# Redesigning a minibinder for an arsenate reductase family protein

The target was an arsenate reductase family protein from Amygdalobacter indicium.

Target sequence: MTLYAYRACSTCRRAEKWLQEHQIDYNFVSVKTANLQTSDIVRWQKLSNLPLKRFFNTSGQVYRRLNLKDKLATLTEDEQRQILISDGMLLKRPILVAENFVLVGFQEAEWAAKLDKLA

Starting binder sequence: SESEEEKEIKAIRREFKKNKKAVKMLKKLKKQGKSKEEAKKILKGHADEIDMDADEIDFFVDEFMDED

Computed backbone of the complex, before any changes:
């Protein structure tokens, strides 16, 4: 499993602590240095059953600076994905990517439901 | 030798210390005797001015408020 995260992110630190306490192995990838393609986002949308908006860090400074709250609705999903991968600070974090599921944002109950079934 | 995580944290700390507005505000809040929770709330009210995300502010306060 791969955890897409940011070391200076409090929610990401809580997610890592939770994974370690549950003895779940993972690879850490920084959202700032991840080499993502739009096809990765398409795959993650399918595996998470989440809309594309859930992958944006909507409370973030880059999101606000680019005025994406008003602009995303005028764009195709492919155009939105191109924007999403252009700056790692636009990506919602953490994201846990497994072979057959993707979790976006850290929600302890959601993570327990998905990961405790692997035990 | 230094772990990859330790190297990343050091680089992040160096970048945060360059944010003079955030550092100055945190020092002021420390002198005022604010708790970590109070400092986080106040700095989040200034997120645009200091150009930091909320989760970065939480990390920043946790890393720097007790240290100096």
């Amino acid at each position: 499993m791969t955890l897409y995260a940011y070391r200076a992110c409090s929610t990401c630190r809580r997610a890592e602590k939770w994974l370690q306490e549950h003895q779940i192995d993972y690879n850490f990838v920084s959202v700032k240095t991840a080499n993502l393609q739009t096809s990765d986002i398409v795959r993650w949308q399918k595996l998470s059953n989440l809309p594309l908006k859930r992958f944006f860090n909507t409370s973030g400074q880059v999101y606000r600076r680019l005025n994406l709250k008003d602009k995303l609705a005028t764009l195709t999903e492919d155009e939105q994905r191109q924007i999403l991968i252009s700056d790692g600070m636009l990506l919602k974090r953490p994201i846990l990517v497994a072979e057959n599921f993707v979790l976006v944002g850290f929600q302890e109950a959601e993570w327990a439901a998905k990961l405790d079934k692997l035990a | 030798s230094e772990s990859e995580e330790e190297k990343e944290i050091k680089a992040i700390r160096r970048e945060f210390k360059k944010n003079k507005k955030a550092v100055k505000m945190l020092k002021k809040l420390k002198k005022q005797g604010k708790s970590k929770e109070e400092a986080k709330k106040i700095l989040k009210g200034h997120a645009d001015e200091i150009d930091m995300d909320a989760d970065e502010i939480d990390f920043f306060v946790d890393e720097f408020m007790d240290e100096d």

Every structure here was computed, and every effect on binding reflects a prediction model's assessment of the interface, not a measurement.

1. With D53E/E63H, predicted binding was far weaker than for the starting design. The binder's loop residue D53 had hydrogen-bonded to the target's N57 and Q61 backbone, rested against G60 and formed a salt bridge with R93, whereas E63, in helix 4, only grazed the target's R13. The variant could not be placed reliably. Glutamate keeps the charge but may overshoot those partners, although the two replacements were not separated.

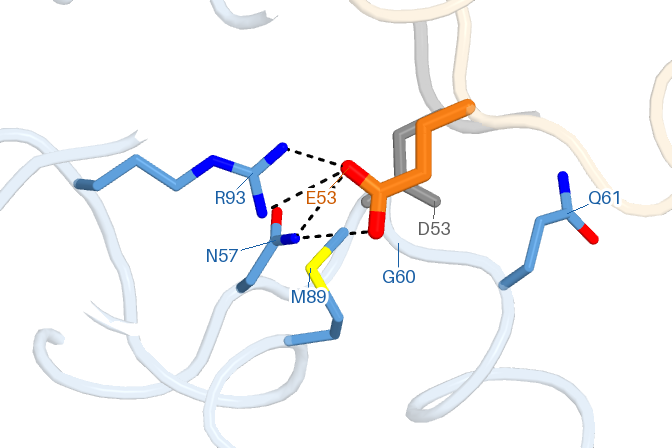
D53E beside target residues N57, G60, Q61, M89 and R93, with the old side chain gray, the new one orange and the target's residues blue. Dashes in these pictures mark polar contacts in a single prediction; the description keeps to bonds found in a majority of the models.

2. D48N, in helix 3, was superior by the score and became the incumbent. Aspartate had a hydrogen bond to the target's Q61 and a salt bridge with R64. Asparagine hydrogen-bonded to both and lay against R64, while the binder's M52 gained a backbone hydrogen bond to Q61. An amide can both donate and accept hydrogen bonds, which may suit this spot better than a charge.

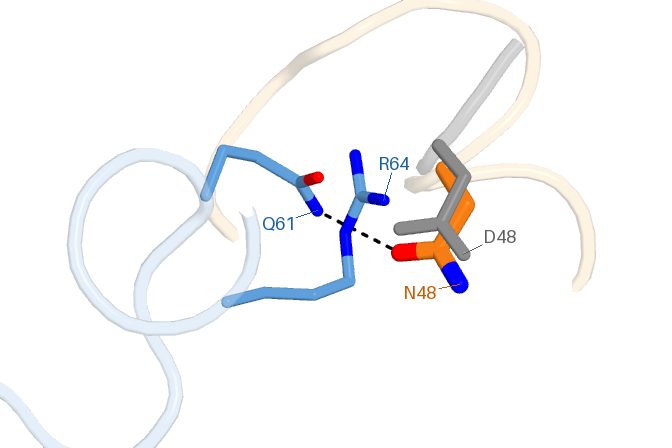
D48N with the target's Q61 and R64.

3. F16L, in helix 1, left computed binding about level, and the incumbent stayed. Phenylalanine had leaned on the target's A8, but the smaller leucine made no lasting contact. Elsewhere, the binder's I12 reached the target's Y6 and D51 paired with R64, while D58 let go of S10. The aromatic ring appeared dispensable.

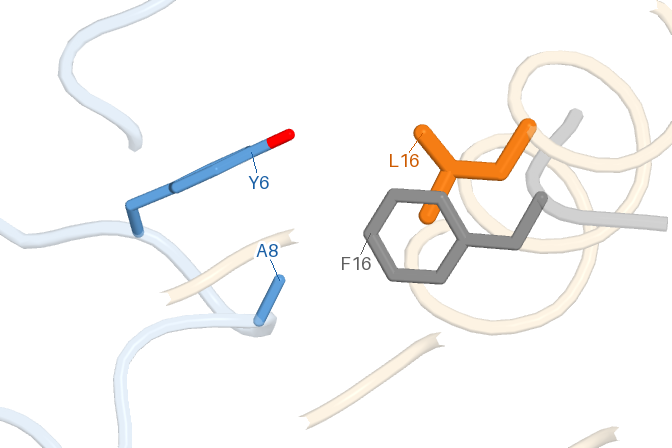
F16L with the target's Y6 and A8.

4. The modelled interface deteriorated sharply with N48L/D58I, which was dropped. The binder's N48 had hydrogen-bonded to the target's Q61 and R64, and D58, in helix 4, to S10. Leucine merely brushed Q61, and isoleucine S10. Neither hydrocarbon side chain can hydrogen-bond, a plausible cause of the decline, though each one's share is unknown.

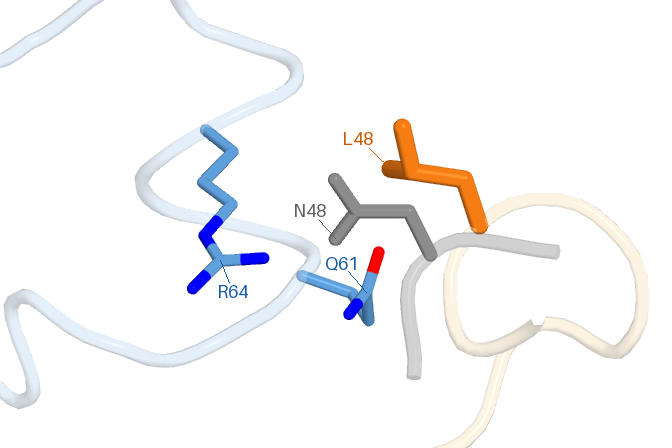
N48L with the target's Q61 and R64.

5. M52I/A54K was computed to be favorable and joined D48N in the incumbent. Loop position 52 kept its backbone hydrogen bond to the target's Q61, and position 54, in helix 4, had no stable contact before or after. The binder's I12 gained contact with the target's Y6 and D51 with R64, but F16 loosened from A8, and the hydrogen bonds from N48 to R64 and D58 to S10 disappeared. These contacts do not explain the gain; branched isoleucine might have steadied the loop.

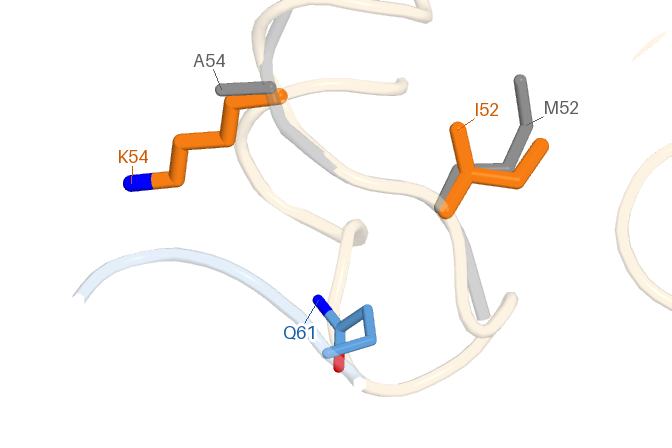
M52I/A54K with the target's Q61.

6. Computed binding went down with I9L/F16I, so neither replacement was kept. Both positions lie in helix 1, where residue 9 only skimmed the target's R7 in either form and residue 16 lost its faint contact with A8. The binder's I12 also slipped off R7, A47 lost a backbone hydrogen bond to Q61, and D51 lost its salt bridge with R64. Altered packing within the binder may have shifted these contacts.

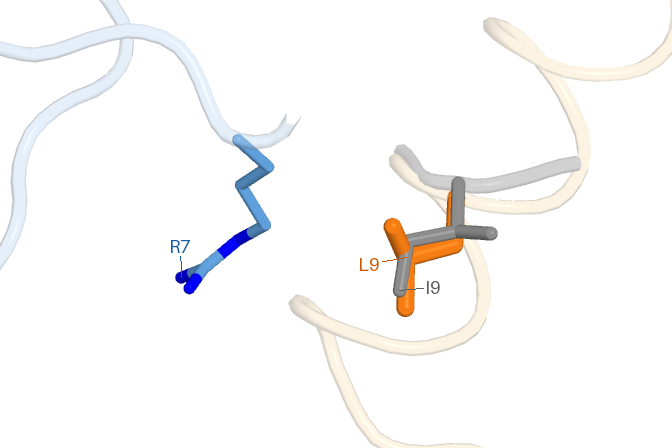
I9L with the target's R7.

7. I52L/E56K was markedly inferior by the score and was discarded. In helix 4, E56 had hydrogen-bonded to the target's Y6; lysine still lay against Y6 but lost that bond and brought a positive charge near R93. L52 scarcely reached the target's Q61, and although the binder's D51 gained a backbone bond to Q61, A47 and N48 lost their bonds to it and D53 lost N57. Charge repulsion and a disturbed loop could both have contributed.

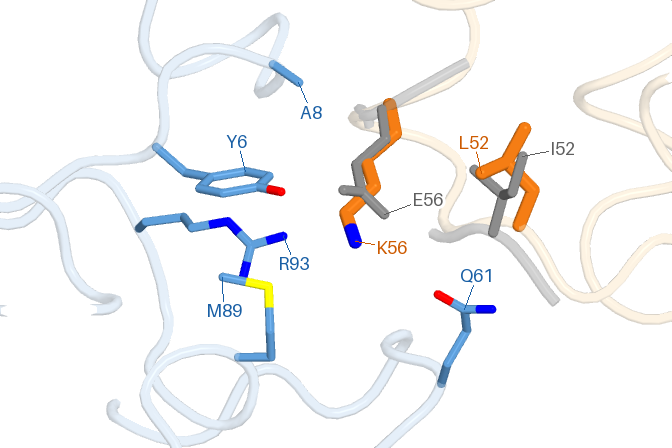
I52L/E56K with the target's Y6, A8, Q61, M89 and R93.

8. E8D/A47K made no appreciable difference to predicted binding and was not adopted. In helix 1, the shorter aspartate preserved the salt bridge and packing with the target's R7. In helix 3, position 47 bonded to the target's Q61 through its backbone, which lysine could do as well as alanine. Losing the salt bridges from the binder's E5 to R7 and D51 to R64 had no evident net cost.

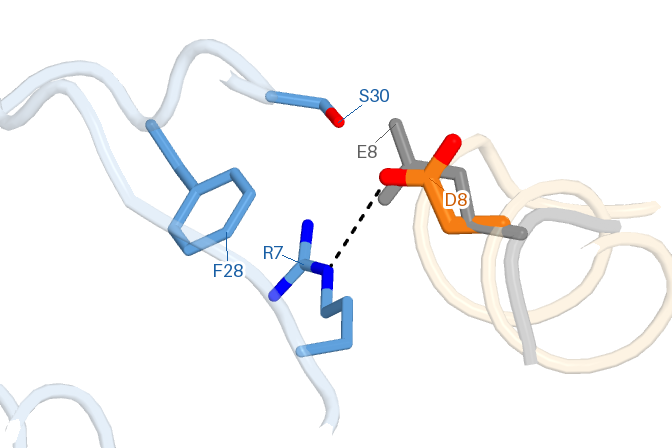
E8D with the target's R7, F28 and S30.

9. I52L/D53W was computed to be strongly unfavorable, and the incumbent remained. The binder's I52 and D53 had both bonded to the target's Q61, with D53 also engaging N57, G60 and R93, but the variant had no dependable bound position. Bulky, uncharged tryptophan seems a poor substitute for a small acid here, though L52 may share the blame.

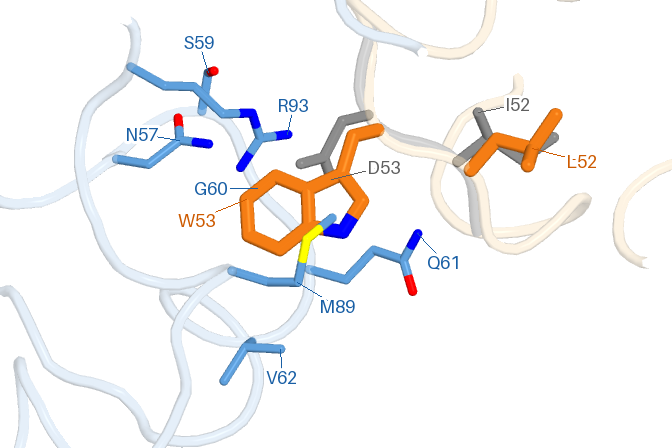
I52L/D53W with the target's N57, S59, G60, Q61, V62, M89 and R93.

10. Predicted binding was much weaker with N48W/D55W, which was set aside. In helix 4, D55 had nestled against the target's C9, hydrogen-bonded to S10 through its backbone and paired with R93, while N48 held Q61 and R64. The model found no convincing arrangement for the variant. Two large rings probably crowded these polar sites, besides removing a salt bridge.

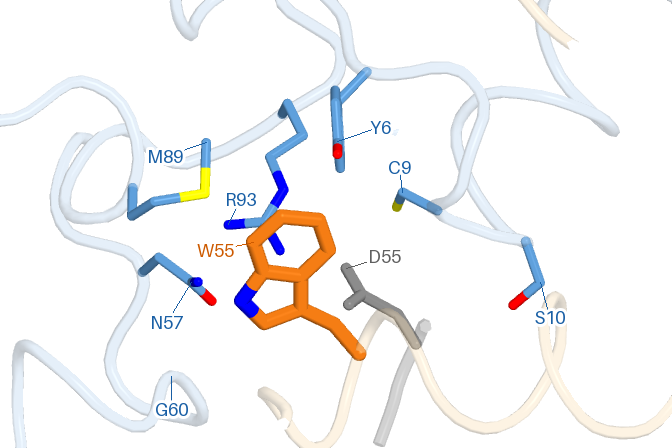
D55W with the target's Y6, C9, S10, N57, G60, M89 and R93.

11. E8D alone left the modelled interface about as good as the incumbent's and was not retained. Aspartate again took over glutamate's packing and salt bridge with the target's R7. The binder's E5 lost its own bridge to R7, while F16 settled back onto A8. Either length of acid seemed adequate at position 8.

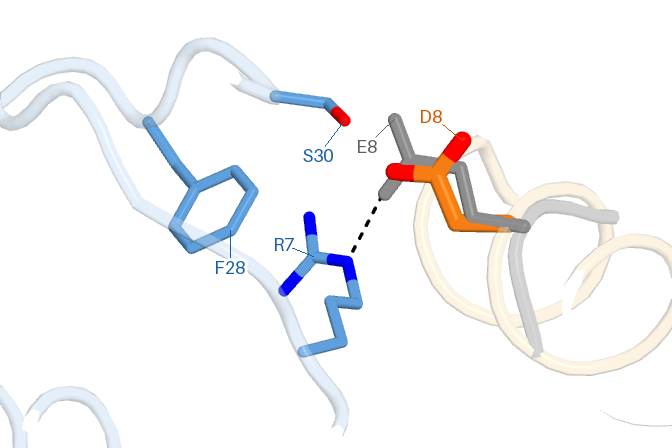
E8D with the target's R7, F28 and S30.

12. I12V/N48I was inferior by the score and went no further. In helix 1, I12 had covered the target's Y6, R7 and A8, and the shorter valine missed R7. I48 gave up the hydrogen bond to the target's Q61 and hardly met R64. The binder's A47, I52 and D53 also lost bonds to Q61, despite new backbone bonds from D51 to Q61 and I52 to R64, and new contact between E8 and Y6. Thinner packing and a reshuffled polar network were both possible causes.

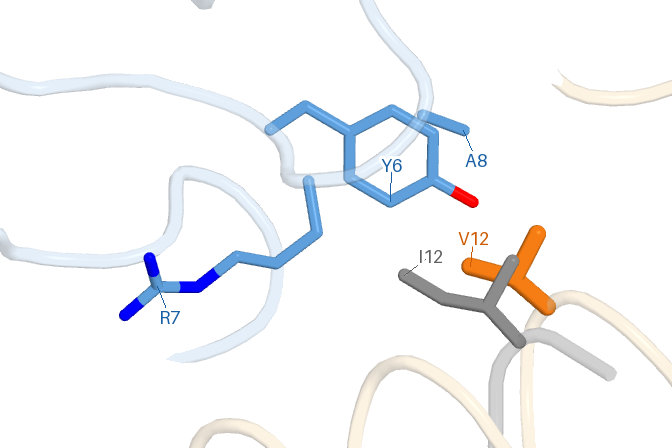
I12V with the target's Y6, R7 and A8.

13. The modelled interface improved with E8D/F16L, and both replacements entered the incumbent. D8 maintained the salt bridge with the target's R7, L16 gave up phenylalanine's marginal contact with A8, and the binder's A47 lost its backbone bond to Q61. Each replacement had been neutral alone, though F16L was tested on an earlier incumbent. The benefit may therefore depend on the combination or its surroundings, and the contacts offer no explanation.

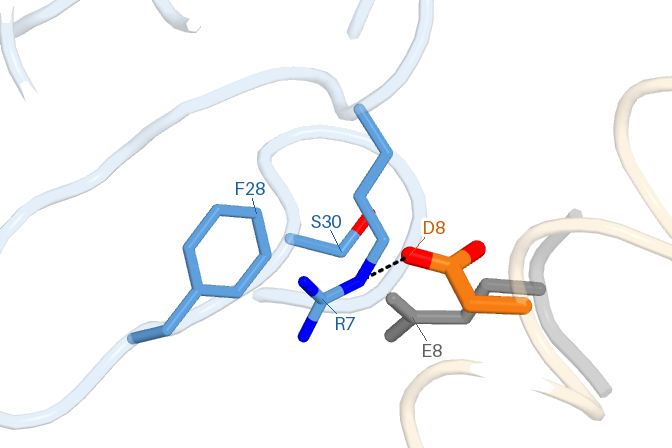
E8D with the target's R7, F28 and S30.

14. Computed binding went down steeply with D53Y, which was rejected. Tyrosine lay against the target's G60, Q61 and M89 and hydrogen-bonded to the backbone of V62. However, aspartate's bonds to N57 and the Q61 backbone vanished, along with the R93 salt bridge and the binder's I52 bond to Q61. This single replacement suggested that extra packing could not make up for the small acid's polar network.

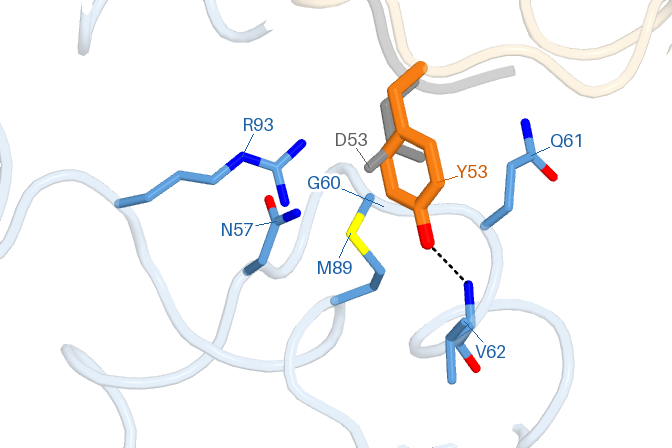
D53Y with the target's N57, G60, Q61, V62, M89 and R93.

15. A47H was roughly tied with the incumbent by the score and was not carried forward. Alanine had been only just within reach of the target's Q61, whereas histidine hydrogen-bonded to it. Another bond to an already engaged glutamine may have done little more than replace one to water.

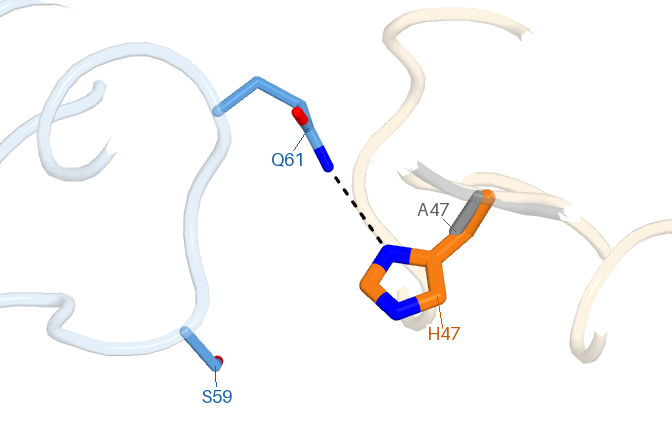
A47H with the target's S59 and Q61.

16. I52E/D53K was computed to be highly unfavorable, leaving the incumbent in place. With no trustworthy complex predicted, neither the I52 backbone bond to the target's Q61 nor the D53 network could be recovered. Lysine would put a positive charge where aspartate had paired with the target's R93, a likely conflict, though E52 could also have unsettled the loop.

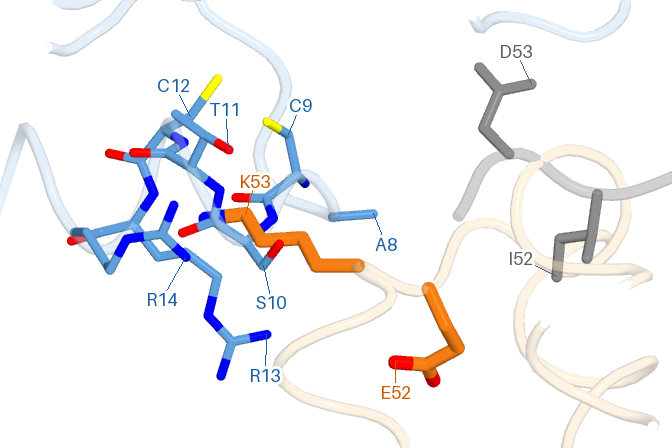
I52E/D53K laid onto the earlier design's pose, with the target's A8, C9, S10, T11, C12, R13 and R14.

17. With D51E/F59K, predicted binding was far weaker, and the variant was abandoned. The binder's loop residue D51 had formed a salt bridge with the target's R65, and F59, in helix 4, had rested on A8. No credible docking emerged. Exchanging a hydrophobic ring for a positive charge near the target's R7 and R13 looked costly, but the longer acid at 51 could not be ruled out.

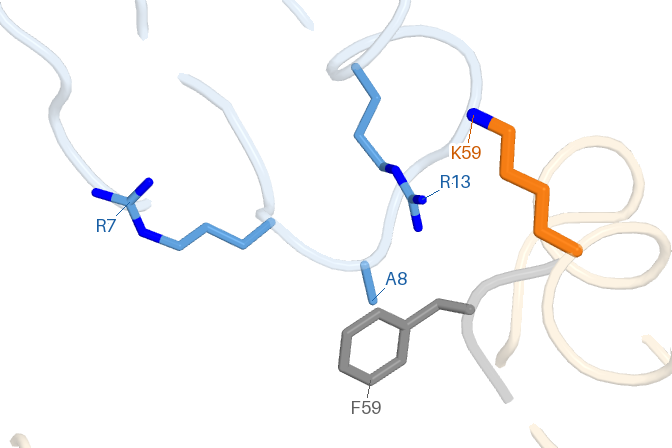
F59K laid onto the earlier design's pose, with the target's R7, A8 and R13.

The best design was variant 13, carrying E8D/F16L/D48N/M52I/A54K. Its interface was confidently modelled, and its predicted binding was far stronger than the starting design's.

Final binder sequence: SESEEEKDIKAIRRELKKNKKAVKMLKKLKKQGKSKEEAKKILKGHANEIDIDKDEIDFFVDEFMDED

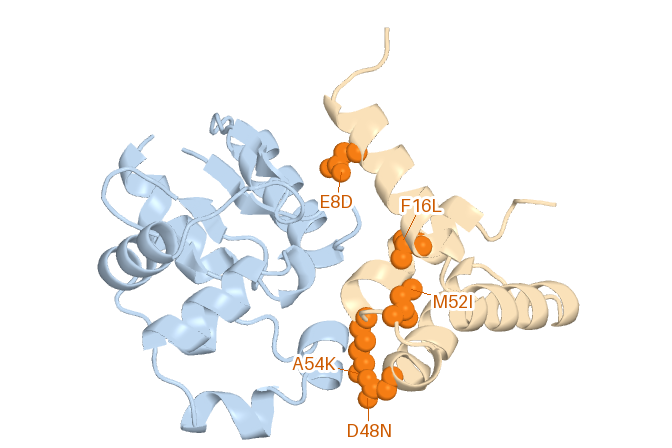
The final complex, with the target pale blue, the binder pale orange and side chains that differ from the start as orange spheres.

For this target, the predictions favor acidic side chains facing its arginines: binder positions 5 and 8 for R7, 51 for R65, and 53 and 55 for R93. Aspartate at 53 has the clearest support, since it also bonds to the target's N57 and Q61, and every variant that replaced it fared far worse. The target's R64 is an exception, as neutral asparagine at binder position 48 outperformed aspartate while still bonding to Q61.

Around the target's Y6, R7 and A8, the favored design supplies hydrophobic packing from I12 and F59 and a hydrogen bond from E56. Binder positions 52 and 55 bond through their backbones to the target's Q61 and S10, so the shape of the chain there probably matters too. The predictions argue against bulky rings at 53, and, from paired replacements only, against hydrophobic residues at 48, tryptophan at 55, leucine at 52 and lysine at 53, 56 or 59.